# Mutating a nanobody against a bacterial PaaI family thioesterase

Target, a bacterial PaaI family thioesterase: MDVRTHRAIDHQRCGTPESVGEGTASVSLVPDPRMAADEHGLVHGGFVFGLADHAAMLAINEPTVVLGSAQVRLTAPVRVGQRLLATATLAERTGKRHEVDVEVRAGDTVVLTGRMTCFVPPRHVLASKTPNAPKEDTP

Starting nanobody (VHH), numbered sequentially along the chain: QVQLVESGGGLVQAGGSLRLSCAASGSTSGALARGWYRQAPGKQRELVAAIFKGGDIVYADSVKGRFTLSRDNAKNTVYLQMNSLKPEDTAVYYCNVLIGRYYWGQGTQVTVSS

Folding the sequences together gives this model.
Amino acid sequence: MDVRTHRAIDHQRCGTPESVGEGTASVSLVPDPRMAADEHGLVHGGFVFGLADHAAMLAINEPTVVLGSAQVRLTAPVRVGQRLLATATLAERTGKRHEVDVEVRAGDTVVLTGRMTCFVPPRHVLASKTPNAPKEDTP
Amino acid sequence: QVQLVESGGGLVQAGGSLRLSCAASGSTSGALARGWYRQAPGKQRELVAAIFKGGDIVYADSVKGRFTLSRDNAKNTVYLQMNSLKPEDTAVYYCNVLIGRYYWGQGTQVTVSS
Repeated sequence: MDVRTHRAIDHQRCGTPESVGEGTASVSLVPDPRMAADEHGLVHGGFVFGLADHAAMLAINEPTVVLGSAQVRLTAPVRVGQRLLATATLAERTGKRHEVDVEVRAGDTVVLTGRMTCFVPPRHVLASKTPNAPKEDTP
Repeated sequence: QVQLVESGGGLVQAGGSLRLSCAASGSTSGALARGWYRQAPGKQRELVAAIFKGGDIVYADSVKGRFTLSRDNAKNTVYLQMNSLKPEDTAVYYCNVLIGRYYWGQGTQVTVSS
């Protein structure tokens, strides 16, 4: 399994890669109590989203990939201790824009579905321009 | 602020049972959750079981049906009853309290031989 992006991500909070193929990926997570939103162990939906996003980034698996936007539905609650599996499949590619379908399951129960709109720019989005003040580079 | 002491670990044959104890000294009145984690060599520490302030008890899928978490509030102690033990349950088991952040015990070794 050749993971080429998001290599510094926290697997305990954002899931562990299980498979990476051409246009596909899966990522698993067992939520722990720090992800609970309340005194009952309900998992905060942001962690379910973060798991799905991680899988989408790996389905593209380019070093510079970033998320642009997402449409998701959280379709069932998740409790701490339930093993989650996110699966992602590349649906469309148009230039640098990639559309990825995502699903997260707890066993047989779907807990999130959605589509991520991702981009693969030519350079890392945090790469700063050389801080050469413009030298009056006028023609 | 809170100290946790595990006991009850050891060597056991596959199919056997162990009961772990975690006694807390200091206040646990603000705890959101108390429970057990484990770490096998070369692996990340993982949740085993936790009891939440609201009374809910959660288990990792890999131990559900075999392990039972309980507590004795008078002794400020939580217990993990581990039945039907498998070699893959071999790990250092850590008890844990969540009060804004995690507080950890020293760990107790559980070794399950085939």

All structures and outcomes here come from computation, with no affinity measured.

## 1. Leu32→Tyr

Under Leu32→Tyr, predicted affinity drops sharply relative to the starting nanobody, our initial template. Leu32 in CDR1 rests against the target's Glu39, whereas the mutant has no reliably modelled binding position. Tyrosine's rigid ring with its polar tip may fit this spot poorly, though the contacts cannot confirm that.

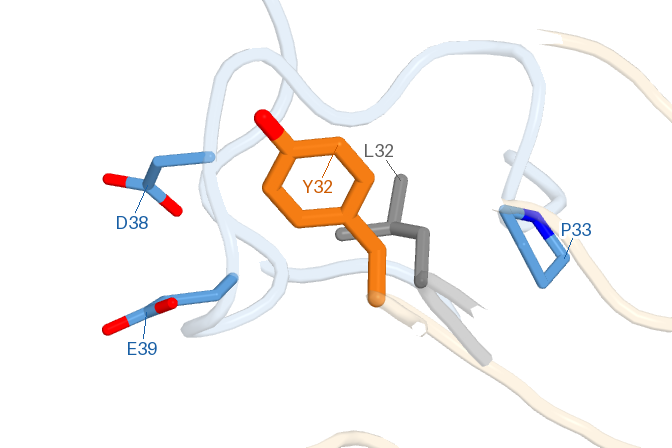
Leu32→Tyr beside target Pro33, Asp38 and Glu39, with the old side chain gray, the new one orange and the target's residues blue. Dashes in these pictures mark polar contacts in a single prediction; the text follows the consensus of the predictions, so the two can differ.

## 2. Lys53→Tyr + Tyr102→Asn

With Lys53→Tyr + Tyr102→Asn, the nanobody is predicted to bind more weakly than the template. Lys53 in CDR2 forms a salt bridge with target Glu39, while Tyr102 in CDR3 hydrogen-bonds to target Asp32 and lies against Arg34. The mutant cannot be placed with confidence. Losing the charge at 53 or the reach at 102 could each be responsible.

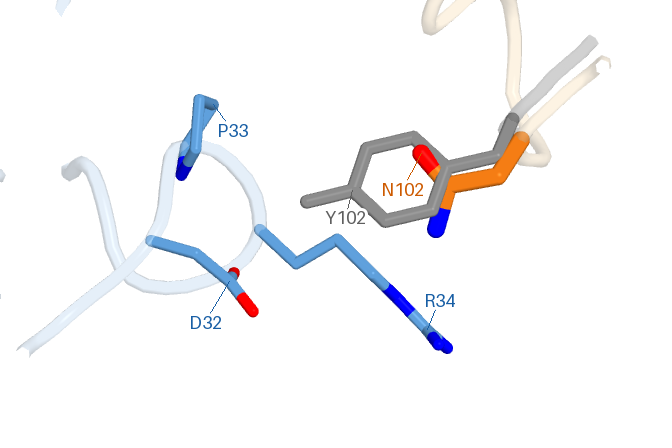
Tyr102→Asn with target Asp32, Pro33 and Arg34.

## 3. Tyr102→Lys

For Tyr102→Lys, predicted binding moves upward. The hydrogen bond to target Asp32 becomes a salt bridge, and lysine's long chain still touches Arg34. Framework Tyr37 also gains a hydrogen bond to Asp32, while framework Arg45 loses a backbone hydrogen bond to target Gln12.

Stronger pairing with the acidic Asp32 seems to outweigh that loss and the like charge of nearby Arg34. This mutant becomes the template.

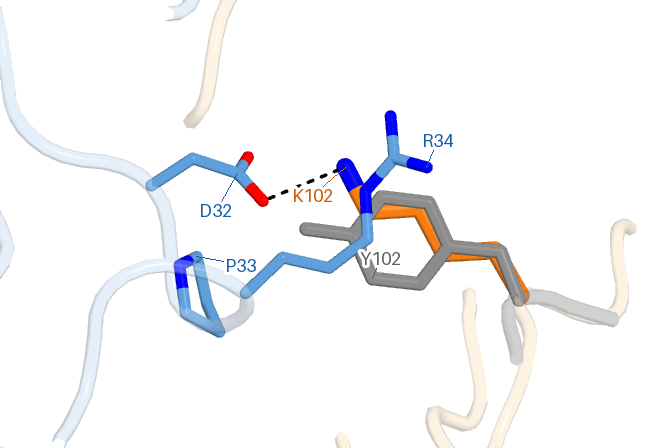
Tyr102→Lys with target Asp32, Pro33 and Arg34.

## 4. Leu32→Pro + Ile57→Tyr

Taken together, Leu32→Pro + Ile57→Tyr appear to strongly disfavor binding in the model. Leu32's contact with target Glu39 disappears, as does the faint one between CDR2's Ile57 and target Arg79. Proline restricts the backbone and might distort CDR1, but the tyrosine could contribute too.

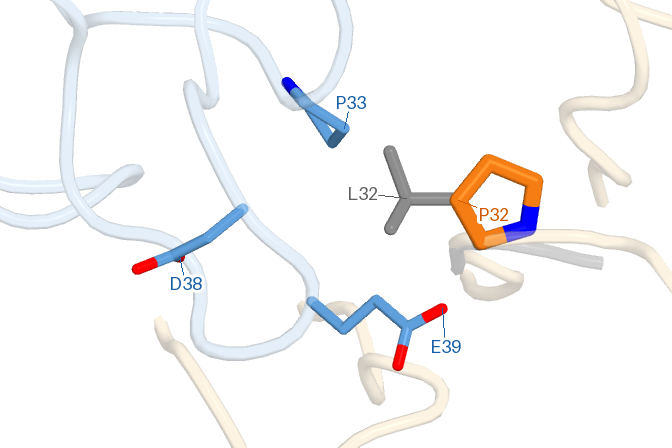
Leu32→Pro near target Pro33, Asp38 and Glu39.

## 5. Gly54→Arg

Modelling suggests that the nanobody retains its affinity upon Gly54→Arg. This CDR2 position keeps its backbone-to-backbone hydrogen bond with target Glu39, and the new side chain lies against Glu39 and His40 without forming a salt bridge. Meanwhile, the nanobody's Val58 loses contact with target Arg79, perhaps offsetting the gain. The template keeps glycine.

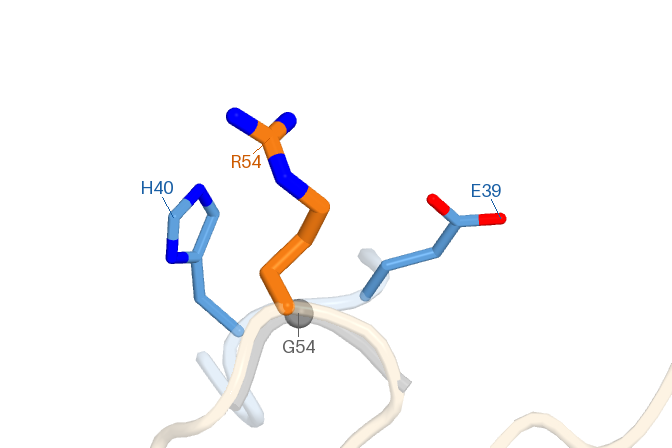
Gly54→Arg with target Glu39 and His40.

## 6. Tyr59→Thr

Under Tyr59→Thr, predicted affinity holds steady. Both residues merely graze target Gly81 from the end of CDR2, so the ring probably adds little to the interface. The template is unchanged.

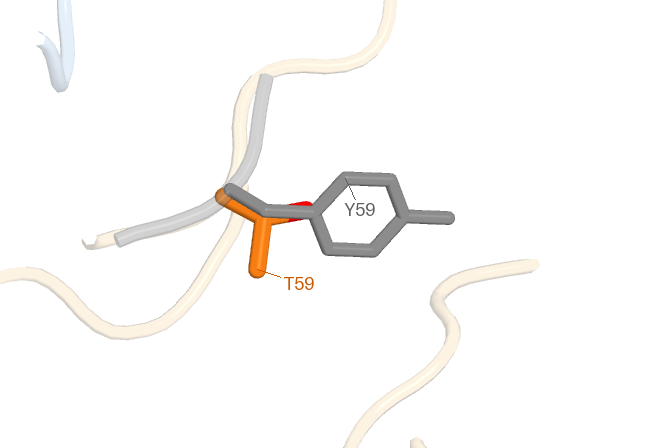
Tyr59→Thr, with no target residue near enough to be drawn.

## 7. Phe52→Tyr

The Phe52→Tyr mutant is predicted to bind far more weakly than the template. Phe52 in CDR2 nestles among target Pro33, Ala36, Glu39, His40, Gly41 and Val80, and with tyrosine no dependable complex emerges.

The only addition is a hydroxyl, which suggests a closely fitted pocket. A polar group buried there would need both room and a hydrogen-bond partner, and may find neither.

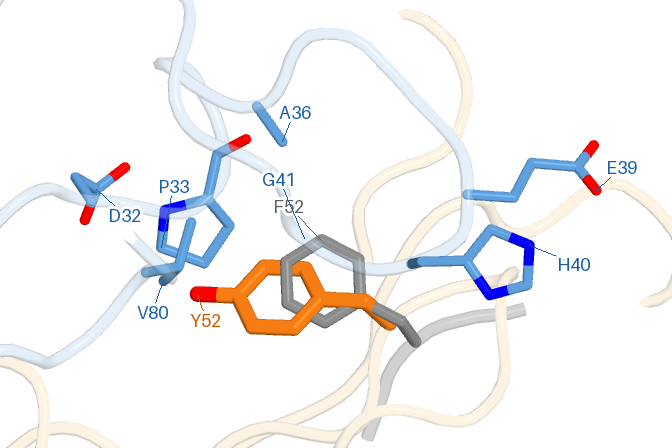
Phe52→Tyr, overlaid on the template's pose, among target Asp32, Pro33, Ala36, Glu39, His40, Gly41 and Val80.

## 8. Leu32→Phe + Asp56→Ser

For Leu32→Phe + Asp56→Ser, predicted binding shows no clear shift. Phe32 extends leucine's contact with target Glu39 to Ala36 and Asp38. In CDR2, Ser56 still touches target His40 but hydrogen-bonds to Glu39's backbone instead of to the histidine. Framework Asp61 gains contacts with target Gly81, Gln82 and Arg83.

In exchange, the nanobody loses the Lys53 salt bridge and Gly54 backbone bond to Glu39, plus Phe52's contact with His40. These changes seem to cancel, and the template stays. Since phenylalanine is tolerated here, ring size alone is unlikely to explain mutant 1.

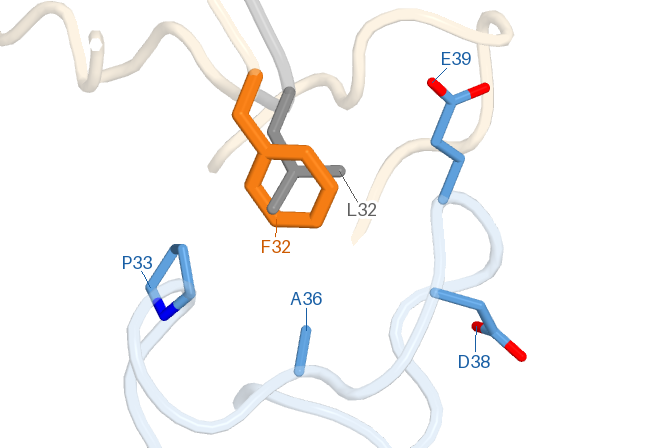
Leu32→Phe with target Pro33, Ala36, Asp38 and Glu39.

## 9. Ile57→Val + Tyr59→Leu

As a pair, Ile57→Val + Tyr59→Leu appear binding-neutral in the model. Valine gives up isoleucine's slight touch on target Arg79, and leucine skims Gly81 just as tyrosine does. Both side chains look peripheral, and neither mutation is kept.

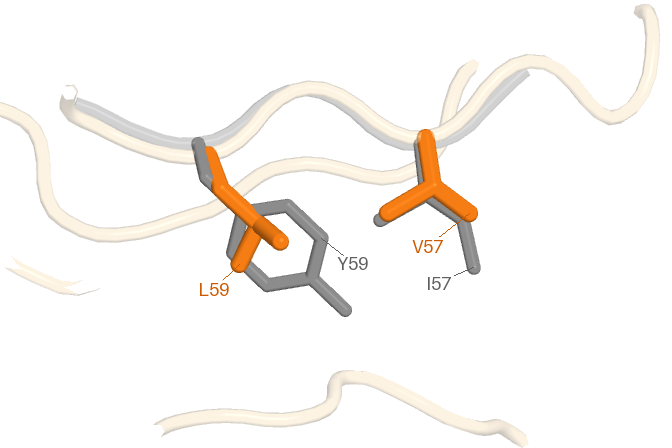
Ile57→Val + Tyr59→Leu, with no target residue close enough to show.

## 10. Asp56→Ser + Tyr59→Trp

Modelling suggests that the nanobody loses affinity upon Asp56→Ser + Tyr59→Trp. Like aspartate, Ser56 touches and hydrogen-bonds to target His40, and it adds a bond to that residue's backbone. Trp59 still only brushes target Gly81.

In the framework, Asp61 gains a hydrogen bond to the backbone of target Arg83, but Lys64 comes close to the similarly charged target Arg79. That repulsion might account for the drop, although it cannot be pinned on either mutation.

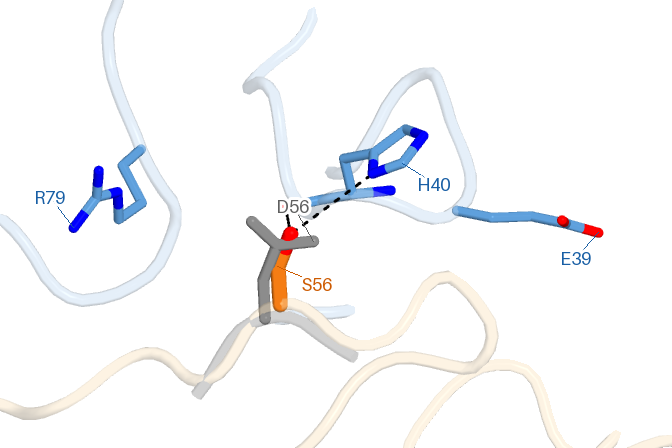
Asp56→Ser with target Glu39, His40 and Arg79.

## 11. Leu98→Val

Under Leu98→Val, predicted affinity falls steeply. Leu98 in CDR3 leans on Pro33 and Arg34, a helical part of the target, and the mutant yields no trustworthy placement. Valine is also hydrophobic, but it is shorter and branches nearer the backbone, so it probably cannot cover the same surface.

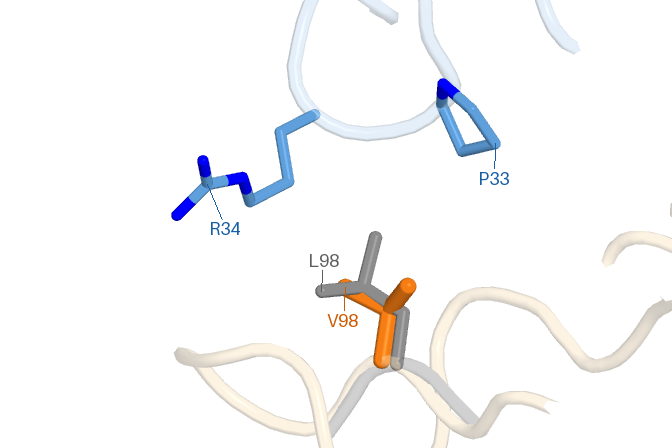
Leu98→Val with target Pro33 and Arg34.

## 12. Val58→Gly

With Val58→Gly, the nanobody is predicted to bind more strongly than the template. Val58 in CDR2 presses against target Arg79 and Val80, while glycine only just reaches Val80. Framework Asp61 gains a hydrogen bond to the backbone of target Arg83, but that also occurs in mutants 8 and 10 without a net benefit.

Removing the side chain may let this stretch of the nanobody settle more comfortably against the target loop. Gly58 joins Lys102 in the template.

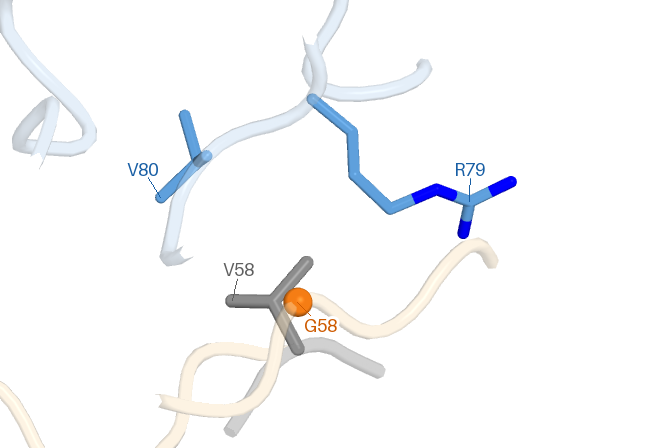
Val58→Gly with target Arg79 and Val80.

## 13. Gly58→Trp

For Gly58→Trp, predicted binding heads sharply downward. Glycine's light contact with target Val80 gives way to a complex that cannot be modelled reliably. With glycine ahead of valine and tryptophan far behind, the likely explanation is that the target loop leaves little room here.

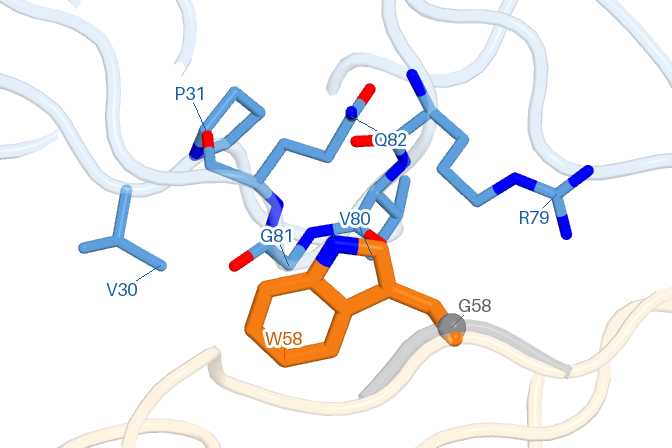
Gly58→Trp, overlaid on the template's pose, with target Val30, Pro31, Arg79, Val80, Gly81 and Gln82.

## 14. Gly30→Asn + Gly54→Arg

In combination, Gly30→Asn + Gly54→Arg appear to favor binding in the model. Position 30 in CDR1 has no stable target contact before or after. Arg54 again preserves the backbone bond to target Glu39 and adds side-chain contact with Glu39 and His40.

Arginine alone is neutral in mutant 5, on a template that still has Val58. The gain could therefore reflect the new background, an indirect effect of Asn30 on its loop, or the pairing. Both mutations enter the template.

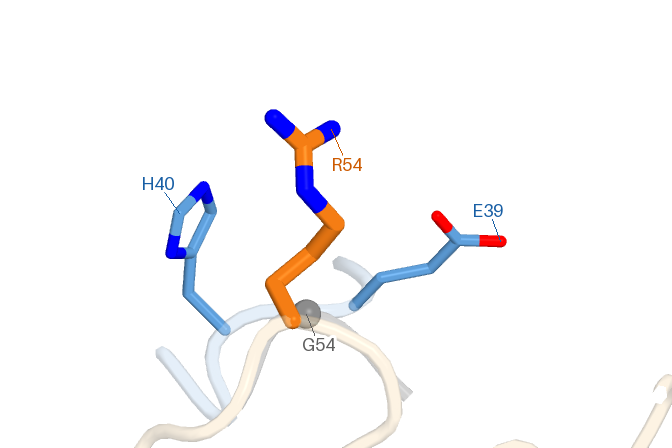
Gly54→Arg alongside target Glu39 and His40.

## 15. Phe52→Leu + Lys53→Tyr

Modelling suggests a large loss of affinity upon Phe52→Leu + Lys53→Tyr, and no convincing bound arrangement is found. Leucine probably underfills the pocket that Phe52 occupies between target Pro33, His40 and Val80, and tyrosine cannot reproduce Lys53's salt bridge to target Glu39. Their separate costs are unknown.

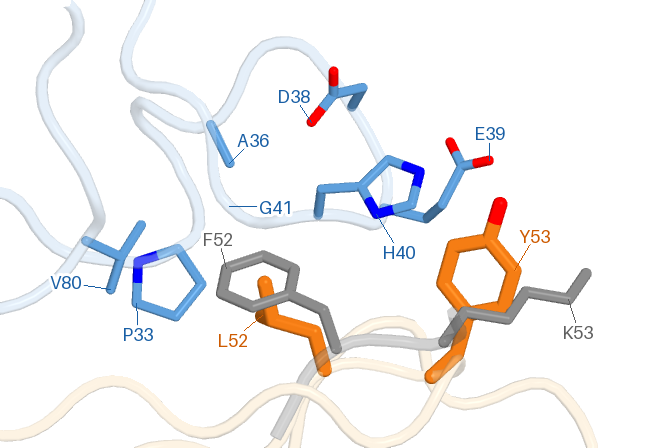
Phe52→Leu + Lys53→Tyr with target Pro33, Ala36, Asp38, Glu39, His40, Gly41 and Val80.

## What this target wants from a binder

The best design is mutant 14, carrying Gly30→Asn + Gly54→Arg + Val58→Gly + Tyr102→Lys. It has a confidently modelled interface and is predicted to bind far better than the starting nanobody.

Final sequence: QVQLVESGGGLVQAGGSLRLSCAASGSTSNALARGWYRQAPGKQRELVAAIFKRGDIGYADSVKGRFTLSRDNAKNTVYLQMNSLKPEDTAVYYCNVLIGRKYWGQGTQVTVSS

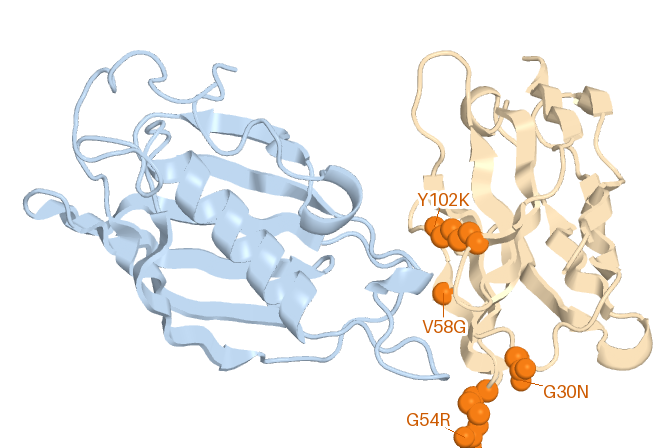
The whole final complex, with the target pale blue, the nanobody pale orange and the side chains that differ from the start as orange spheres.

The predictions favor a closely fitted hydrophobic center: the nanobody's Phe52 in its pocket and Leu98 against target Pro33 and Arg34, with Ala33 and Leu47 also touching Pro33. Even the conservative Phe52→Tyr and Leu98→Val are heavily penalized.

Around that center, they favor positive partners for the target's acids. Lys102 pairs with Asp32, supported by the nanobody's Tyr37. Lys53 pairs with Glu39, though its contribution is never isolated. Next to it, Arg54 and Asp56 engage target Glu39 and His40, while nanobody position 32 accommodates the nonpolar leucine or, alongside Ser56, phenylalanine.

Facing the target loop from Arg79 to Arg83, the predictions favor glycine at nanobody position 58, with Ile57 and Asp61 making hydrogen bonds that involve backbone atoms. Position 59 accepts smaller residues with no predicted gain. The clearest things to avoid are tyrosine at 32 or 52, shortening Leu98, and bulk at 58.